Designing an antibody Fv against bacterial ribosomal protein uL29

How does an antibody grip a surface where oily and charged side chains lie side by side? This mostly helical site on the bacterial large ribosomal subunit protein uL29 mixes leucines with acidic and basic residues, and covering the former risks stripping water from the latter. All structures and binding effects described here come from computation, and none has been measured.

Target sequence: MPKAKELRDQSKEELQALYTDLSKEIFELRNELKTTRKLEKPHLIQLKKRDRARVLTVLQEKKA

Starting design: VH: QVQLVQSGAEVKKPGASVKVSCKASGYNFTKYLLHWVRQAPGQGLEWMGRIFPRFNLKKYAPRLQDRVTMTRDTSTSTVYMELSSLRSEDTAVYYCARSEFTDYSPEYWGQGTTVTVSS VL: DVVMTQSPLSLPVTLGQPASISCKSSQSLLDSEGINYLNWFQQRPGQSPRRLIYEASYRDSGVPDRFSGSGSGTDFTLKISRVEAEDVGVYYCMQSYSSVLTFGQGTRLEIK

Structure prediction before any mutation:
């Protein structure tokens, strides 16, 4: 997983786009679970949520 | 279906460069890391580096960082690995492999590209 | 660099018997969130590597349940409960904790 240091080198706009993409991926995985009643890798929702939280932390740091 | 298809075998002389391609399909190319891993004949696996195509972020193994370059072309979903100043010990099978952005554990592997360096 | 040390390097096993491979890292692979960044790969003769286990104990999709991973921190184990002929190959551990990834030397599993 890229560390916060690597994320801090990205622009605010790039990080906002990454946040949006992770949110779309989480939504798609939830939708897959809803329609097929299973996921091939059921832990991915939690991993992507954790990564999204890290991106958000870096975005908040940049607002200060 | 995730696929990583690599370019064909190469034969090179010492001092030359080689550029190996890895074409990805079946997934969103910019959302995952691509790694390069090589294996000399009869030897173990050696990680060479990785690229994150979305941000063009690269990390190279320290042993190789002066000779290796990784690039990507998002329009063709292709990653390239170029190794310069080739030596006989660079003779190996070169693999590309995909991992999640969020961890560095390669889950899908290309078929491998044999690079032979001989005088 | 994180040094990964496997033992044994050669593992002859009778069909149907269990096998166990040890992997030790020169530093802890456990992060502050409780994740162990230790992976196991299988390479059958003439093939590309295949991931078996990630995060020390999670089997990848399509990996038979006779494969299991365990351990934490610096000491990890891959177990095969009943070795089959198709299990012949070289097994590698790999740490994905560091930004510089490193493999163990490999353990060659053979049927005796």
């Amino acid at each position: 997983m890229p560390k916060a240091k690597e994320l801090r080198d990205q622009s605010k706009e790039e990080l906002q786009a990454l946040y949006t993409d992770l949110s779309k991926e989480i939504f798609e995985l939830r939708n897959e679970l809803k329609t097929t009643r299973k996921l091939e890798k059921p832990h991915l929702i939690q991993l992507k949520k954790r990564d999204r939280a890290r991106v958000l932390t870096v975005l908040q740091e940049k607002k200060a | 279906q995730v696929q990583l298809v690599q370019s064909g075998a190469e034969v090179k002389k010492p001092g030359a460069s080689v550029k190996v391609s890895c074409k990805a399909s079946g997934y969103n190319f910019t959302k995952y890391l691509l790694h390069w891993v090589r294996q000399a004949p009869g030897q173990g696996l050696e990680w060479m580096g990785r690229i994150f195509p979305r941000f063009n972020l690269k990390k190279y193994a320290p042993r190789l960082q002066d000779r290796v370059t990784m690039t990507r072309d998002t329009s063709t979903s292709t990653v390239y690995m170029e190794l310069s100043s080739l030596r006989s010990e660079d003779t190996a099978v070169y693999y590309c492999a995909r991992s999640e952005f969020t961890d560095y554990s390669p889950e899908y592997w290309g078929q491998g590209t044999t690079v032979t360096v001989s005088s | 660099d994180v040094v990964m040390t496997q033992s044994p390097l050669s593992l002859p096993v009778t069909l149907g018997q269990p096998a166990s491979i040890s992997c030790k890292s020169s530093q802890s692979l456990l992060d502050s969130e409780g994740i162990n960044y230790l992976n196991w790969f299988q390479q059958r003769p003439g093939q590309s590597p295949r991931r078996l286990i990630y995060e020390a104990s999670y089997r990848d999709s399509g990996v038979p349940d006779r494969f299991s991973g365990s351990g934490s921190g610096t000491d990890f184990t891959l177990k095969i409960s009943r070795v089959e002929a198709e299990d012949v190959g070289v097994y590698y551990c790999m740490q994905s904790y560091s930004s510089v990834l490193t493999f163990g030397q490999g353990t060659r599993l053979e049927i005796k």

Binder residues are marked HC for heavy chain or LC for light chain, and unmarked residues belong to the target. Numbering is sequential along each chain and follows no antibody scheme. Each mutant is compared with the parent, the best design up to that point.

Assume HC tyrosine 104 to alanine and LC aspartate 60 to serine are introduced. Is binding predicted to drop?

Result: No, it is predicted to stay about level, and the parent stays. In CDR-H3, HC Tyr104 lies against Met1 and hydrogen-bonds to its backbone, whereas alanine hardly reaches it. LC Ser60 gives up only a faint contact with Lys41. New interactions elsewhere, including a salt bridge from HC Glu100 to Lys41, may offset the losses.

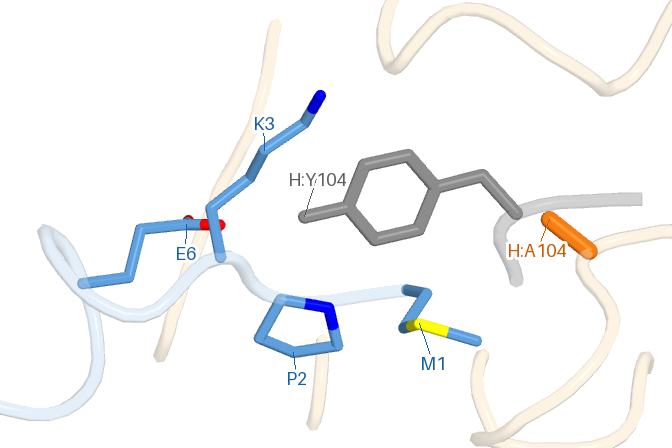
HC tyrosine 104 to alanine, with the old side chain gray, the new one orange, and target Met1, Pro2, Lys3 and Glu6 blue. The close-ups each come from a single predicted structure, whose polar contacts are dashed; the text follows the consensus of the predictions, so the two can differ.

Is this binder improved by HC phenylalanine 52 to tryptophan and HC phenylalanine 101 to leucine?

Result: It appears so; predicted binding rises, and this becomes the parent. HC Trp52 in CDR-H2 reaches Pro2 and Leu18, taking over the contacts of HC Phe101. HC Leu101 instead settles against Met1, forming a hydrogen bond between their backbones. The gain may come from this sharing of the surface.

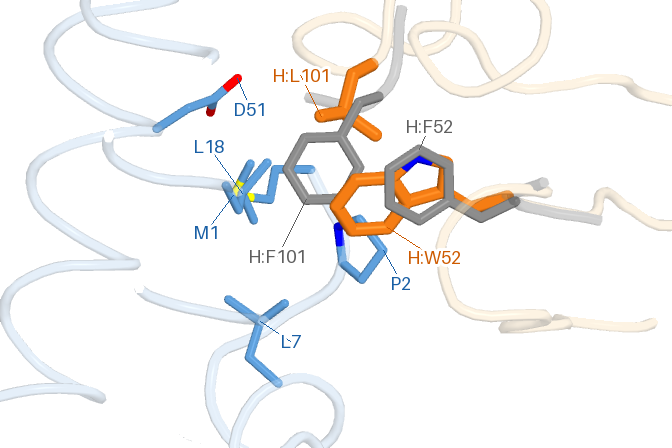
HC phenylalanine 52 to tryptophan and HC phenylalanine 101 to leucine, near Met1, Pro2 and Leu18.

What is the verdict on HC glutamate 107 to asparagine with LC tyrosine 54 to aspartate: tighter, looser or the same binding?

Result: About the same, as computed, so neither is kept. HC Asn107 loses the glutamate's salt bridge to Lys41, while LC Asp54, a framework residue, forms one where tyrosine only grazes the target. Lys41 in effect changes partners.

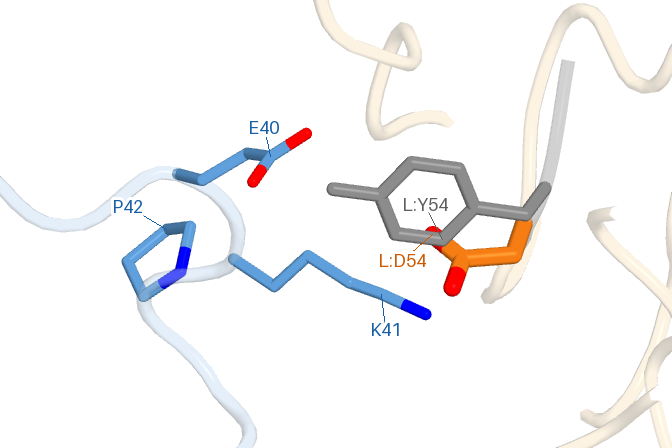
LC tyrosine 54 to aspartate, near Glu40, Lys41 and Pro42.

Is predicted binding better after HC lysine 31 to leucine and LC aspartate 60 to serine, or not?

Result: Better, yes, and both carry forward. In CDR-H1, HC Leu31 trades a salt bridge with Glu25 for packing against Asp21 as well as Glu25, and neighbouring HC Tyr32 gains a hydrogen bond to Glu25. LC position 60 has no lasting contact before or after, making leucine the likelier contributor, though it is not tested alone.

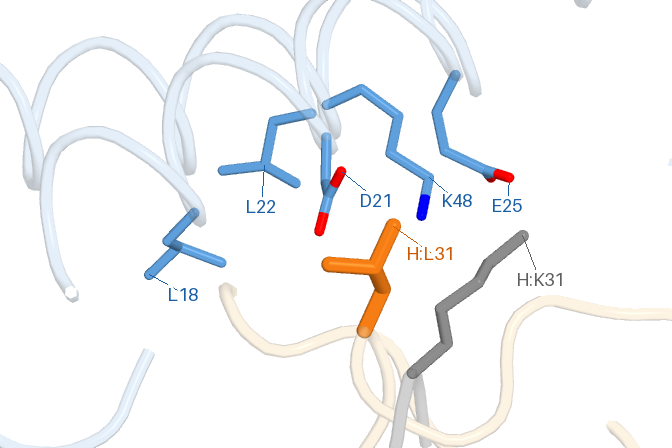
HC lysine 31 to leucine, near Asp21, Leu22 and Glu25.

Suppose the replacements are HC leucine 31 to tryptophan and HC arginine 54 to leucine. Is binding predicted to drop?

Result: Yes, it is predicted to drop steeply, and the parent stays. There, HC Leu31 rests on Asp21 and Glu25, while HC Arg54 covers Leu18 and pairs with Asp21. The mutant cannot be placed reliably, so crowding by tryptophan and loss of the salt bridge are only possible causes.

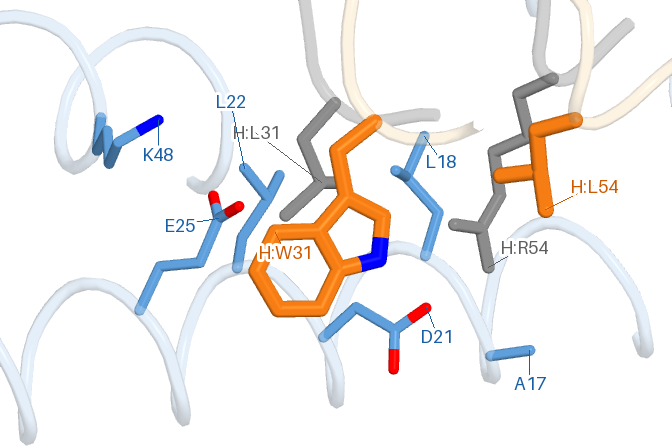
HC leucine 31 to tryptophan and HC arginine 54 to leucine, near Leu18, Asp21 and Glu25.

Do HC phenylalanine 55 to asparagine and HC tyrosine 108 to lysine improve the binder?

Result: It appears not; predicted binding worsens greatly, and both are dropped. In the parent, HC Phe55 lies across Gln10, Glu14 and Leu18, and HC Tyr108 touches and hydrogen-bonds to Glu40. Removing these rings plausibly costs packing, but no trustworthy model of the new complex emerges.

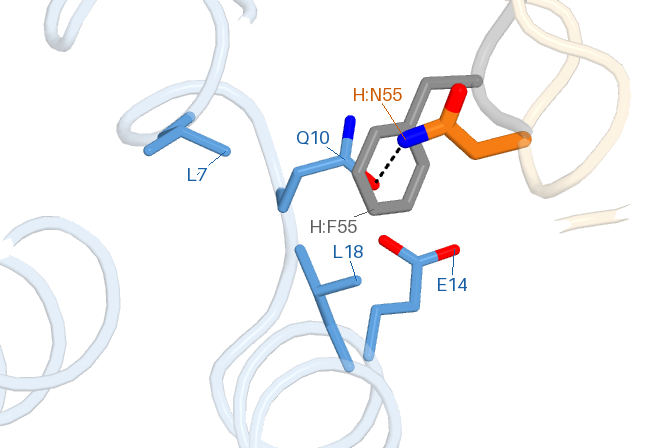
HC phenylalanine 55 to asparagine, near Leu7, Gln10, Glu14 and Leu18.

Tighter, looser or the same: what follows from HC glutamate 100 to phenylalanine and HC tyrosine 104 to proline?

Result: Tighter, by prediction, giving a new parent. HC Glu100 touches Leu44 and pairs with Lys48; phenylalanine gives up the salt bridge and spreads over Leu44, Leu47 and Lys48. Leucines and the hydrocarbon stem of a lysine plausibly suit a ring. HC Pro104 keeps contact with Met1 without the hydrogen bond, and may stiffen CDR-H3.

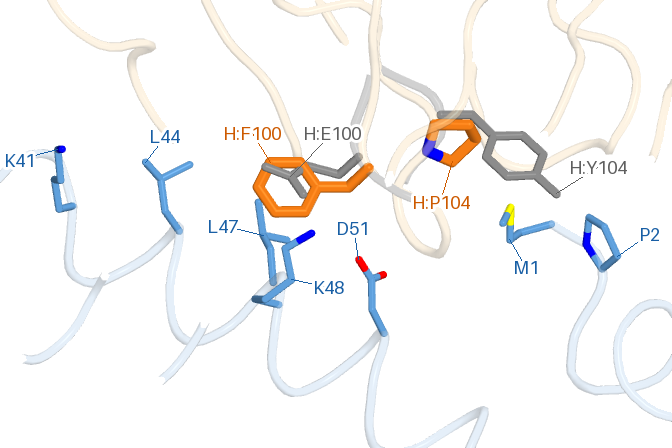
HC glutamate 100 to phenylalanine and HC tyrosine 104 to proline, near Met1, Leu44, Leu47 and Lys48.

Is modelled binding better after HC threonine 102 to glutamate and LC tyrosine 54 to alanine, or not?

Result: No, it is predicted to be worse, and the parent stands. The HC Thr102 side chain hydrogen-bonds to Asp51. Glutamate gains a salt bridge with target Arg54 but puts negative charge beside Asp51, while LC Ala54 loses the tyrosine's packing against His43 and Leu47. Either change could be responsible.

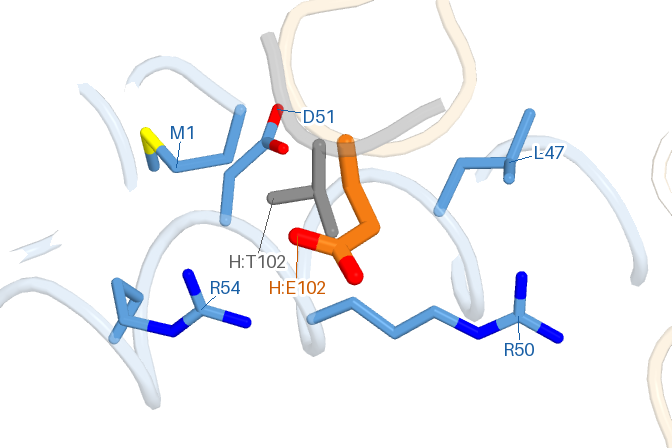
HC threonine 102 to glutamate, near target Arg50, Asp51 and Arg54.

Assume HC leucine 34 to methionine and HC tryptophan 52 to phenylalanine are introduced. Is binding predicted to drop?

Result: No, it is predicted to rise, and both enter the parent. The restored HC Phe52 touches Pro2 and Leu18, where tryptophan touches Leu7 and Leu18. HC Phe55 gains Leu7 and Leu15, perhaps because the smaller ring leaves it room. HC position 34 holds no steady contact either way, so any effect of methionine is presumably indirect.

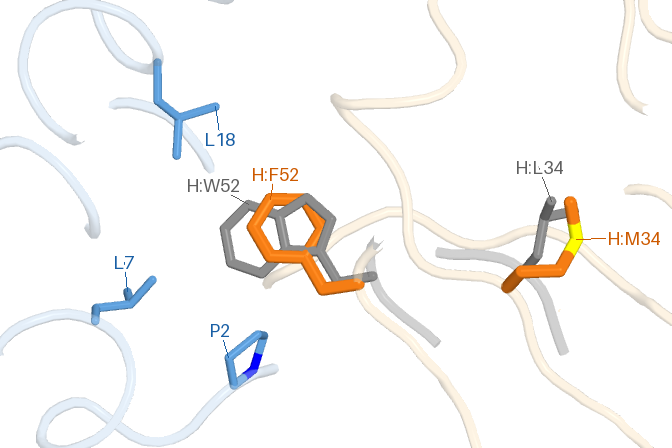
HC tryptophan 52 to phenylalanine and HC leucine 34 to methionine, with Pro2, Leu7 and Leu18.

Is the binder improved by HC leucine 57 to isoleucine and HC threonine 102 to valine?

Result: It appears not; predicted binding hardly changes, and the parent stays. HC Ile57 covers Pro2 and Glu6 as leucine does. HC Val102 loses the hydroxyl's bond to Asp51 and contact with target Arg54, but keeps the backbone bond to Asp51. Shape may matter more here than the hydroxyl.

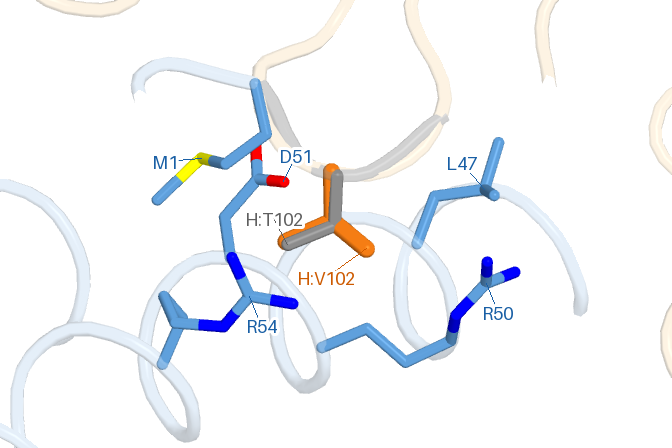
HC threonine 102 to valine, near target Met1, Arg50 and Asp51.

What is the verdict on HC phenylalanine 55 to tyrosine with LC tyrosine 54 to tryptophan: tighter, looser or the same?

Result: Much looser, as modelled, so neither is kept. Both new rings retain their predecessors' contacts, and HC Tyr55 adds a hydrogen bond to the Glu14 backbone. Elsewhere, HC Phe52 loses Leu18 and HC Thr102 loses Met1. Accommodating the extra hydroxyl may be costly, but the contacts do not explain so large a fall.

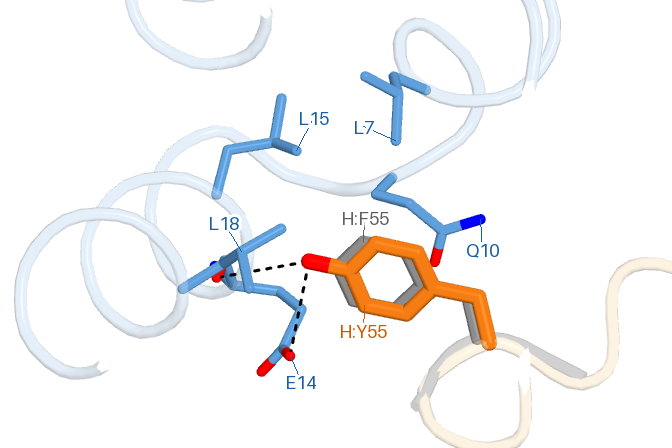
HC phenylalanine 55 to tyrosine, near Leu7, Glu14, Leu15 and Leu18.

Is computed binding better after LC isoleucine 35 to glutamate and LC tyrosine 58 to threonine, or not?

Result: No, the prediction is worse, and the parent remains. LC Ile35 in CDR-L1 leans on target Arg50, and LC Tyr58 in CDR-L2 on His43. Neither replacement maintains contact, and the glutamate forms no salt bridge despite the nearby arginine.

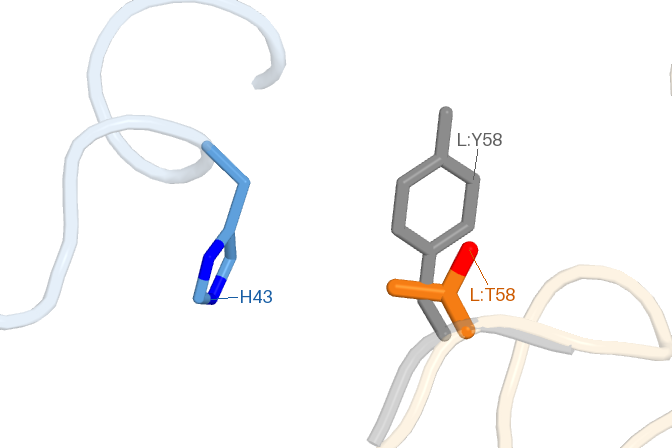
LC tyrosine 58 to threonine, near His43.

Suppose the mutant carries HC phenylalanine 55 to arginine and HC phenylalanine 100 to isoleucine. Is binding predicted to drop?

Result: Yes, a large drop is predicted, and it is set aside. The parent's rings cover separate leucine patches, HC Phe55 at Leu7, Leu15 and Leu18, and HC Phe100 at Leu44 and Leu47. A charge on the first and a smaller, branched group on the second probably fit poorly, although the mutant's placement is too uncertain to tell.

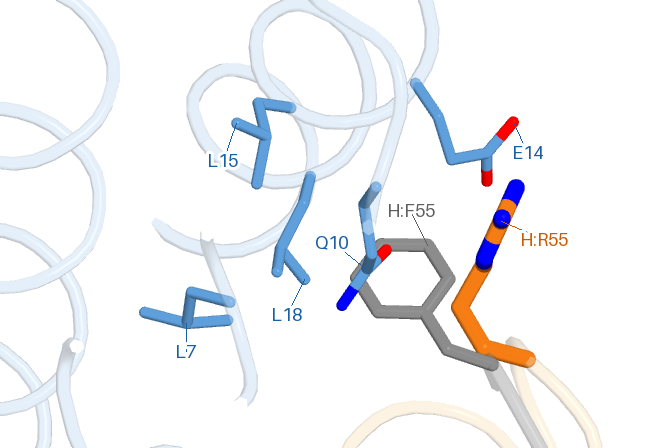
HC phenylalanine 55 to arginine, near Leu7, Glu14, Leu15 and Leu18.

Do HC proline 104 to phenylalanine and HC glutamate 107 to tryptophan improve the binder?

Result: It appears not; predicted binding worsens, and the parent stays. HC Phe104 meets Met1 and Lys3, where proline now only brushes Met1, and HC position 107 has no stable contact either way. LC Ser61 loses its hydrogen bond to Glu40. Losing proline's rigidity might outweigh the added packing, but the cause is unclear.

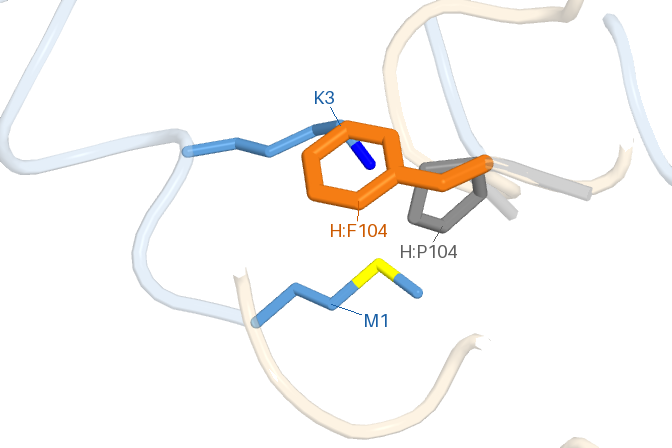
HC proline 104 to phenylalanine, near Met1 and Lys3.

Tighter, looser or the same: what follows from HC leucine 57 to valine and HC aspartate 103 to isoleucine?

Result: Far looser, by prediction, so both are dropped. The shorter HC Val57 keeps Glu6 but loses Pro2, while HC Ile103 touches Leu47 as aspartate does. HC Phe100 also loses Asp51, and the LC loses contacts with target Arg50 and Glu40, suggesting a disturbance that spreads across the interface.

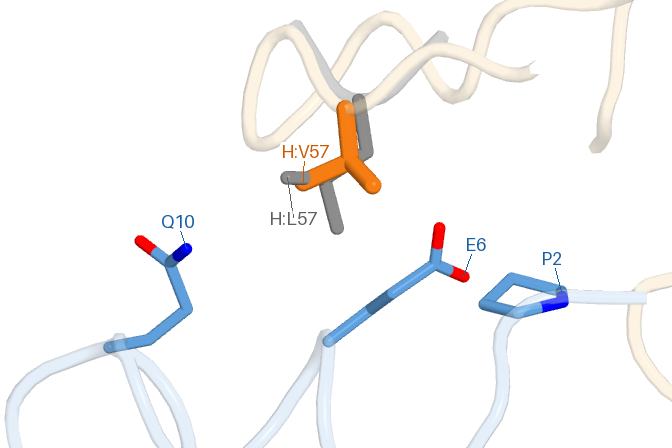
HC leucine 57 to valine, near Pro2, Glu6 and Gln10.

Is predicted binding better after HC leucine 31 to valine and HC leucine 33 to threonine, or not?

Result: No, it is computed to be worse, and the parent stands. HC Val31 keeps Leu22 and Glu25 but exchanges Asp21 for Leu18. HC Thr33 scarcely reaches Pro2, which leucine covers, and HC Leu101 loses its backbone bond to Met1. A poorer fit around the target's N-terminus is a plausible cause.

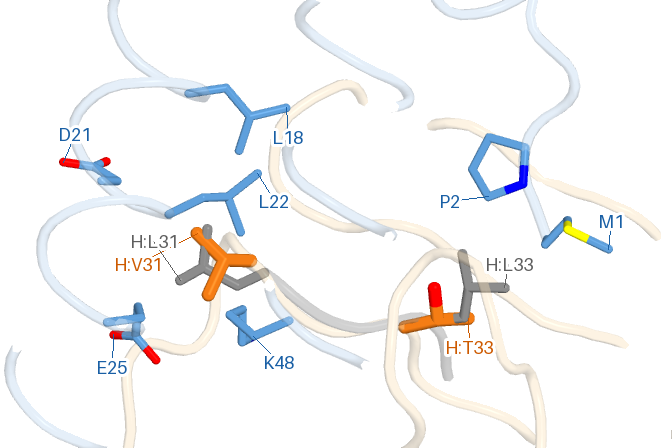
HC leucine 31 to valine and HC leucine 33 to threonine, near Pro2, Asp21, Leu22 and Glu25.

Assume HC phenylalanine 52 to tyrosine and HC threonine 102 to glutamate are introduced. Is binding predicted to drop?

Result: Yes, it is predicted to fall sharply, and neither is kept. The binder shifts on the target, and HC Tyr52 retains Pro2 but loses Leu18. HC Glu102 pairs with Lys48 but forfeits threonine's hydrogen bonds to Asp51. It again sits near that aspartate, which suggests repulsion.

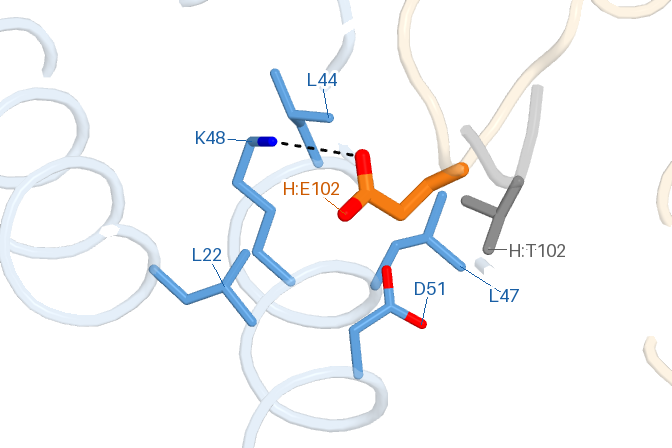
HC threonine 102 to glutamate, with the old binder laid onto the new pose, near Leu47, Lys48 and Asp51.

Is this binder improved by HC leucine 57 to serine and LC serine 60 to aspartate?

Result: It appears not; modelled binding worsens, and the parent stays. HC Ser57 loses Pro2 and only skims Glu6, and nearby HC Phe55 loses Glu14. LC position 60 has no lasting contact in either form, so reduced CDR-H2 packing is the likelier explanation.

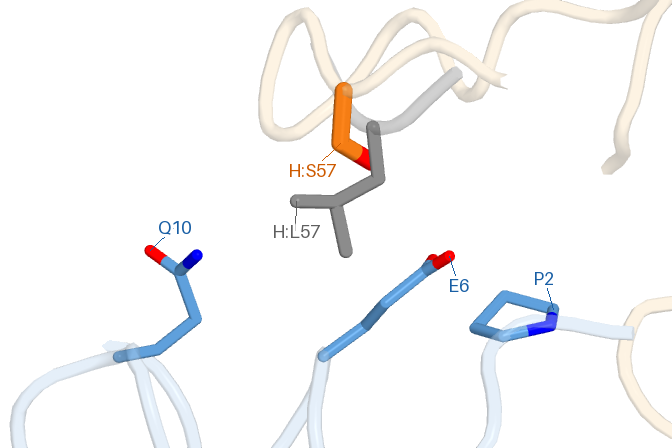
HC leucine 57 to serine, near Pro2, Glu6 and Gln10.

The best design overall is predicted to bind far better than the start. It differs by HC Leu31, HC Met34, HC Phe100, HC Leu101, HC Pro104 and LC Ser60.

Final design: VH: QVQLVQSGAEVKKPGASVKVSCKASGYNFTLYLMHWVRQAPGQGLEWMGRIFPRFNLKKYAPRLQDRVTMTRDTSTSTVYMELSSLRSEDTAVYYCARSFLTDPSPEYWGQGTTVTVSS VL: DVVMTQSPLSLPVTLGQPASISCKSSQSLLDSEGINYLNWFQQRPGQSPRRLIYEASYRSSGVPDRFSGSGSGTDFTLKISRVEAEDVGVYYCMQSYSSVLTFGQGTRLEIK

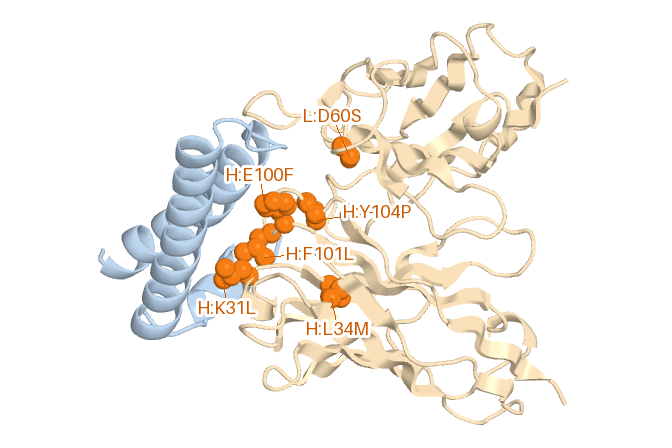
The final complex, with the target pale blue, the binder pale orange and side chains that differ from the start as orange spheres.

What does this target want from a binder? Because the replacements come in pairs, single-position preferences are inferences. The predictions favor nonpolar cover for its leucines: HC Phe52 and HC Phe55 around Leu18, HC Phe100 across Leu44 and Leu47, and HC Leu31 beside Leu22. At the N-terminus, they favor HC Leu33 and a leucine or isoleucine at HC position 57 against Pro2, with HC Leu101 bonding to the Met1 backbone. HC position 102 suits a small, neutral, branched residue whose backbone bonds to Asp51. The favored design also keeps salt bridges from HC Arg50 to Glu6 and HC Arg54 to Asp21, with LC Tyr54 and LC Tyr58 against His43.

The predictions disfavor negative charge beside Asp51, polar groups at HC positions 52 and 55, and shorter side chains over Pro2. They favor preserving close nonpolar packing over adding a hydrogen bond or salt bridge at its expense.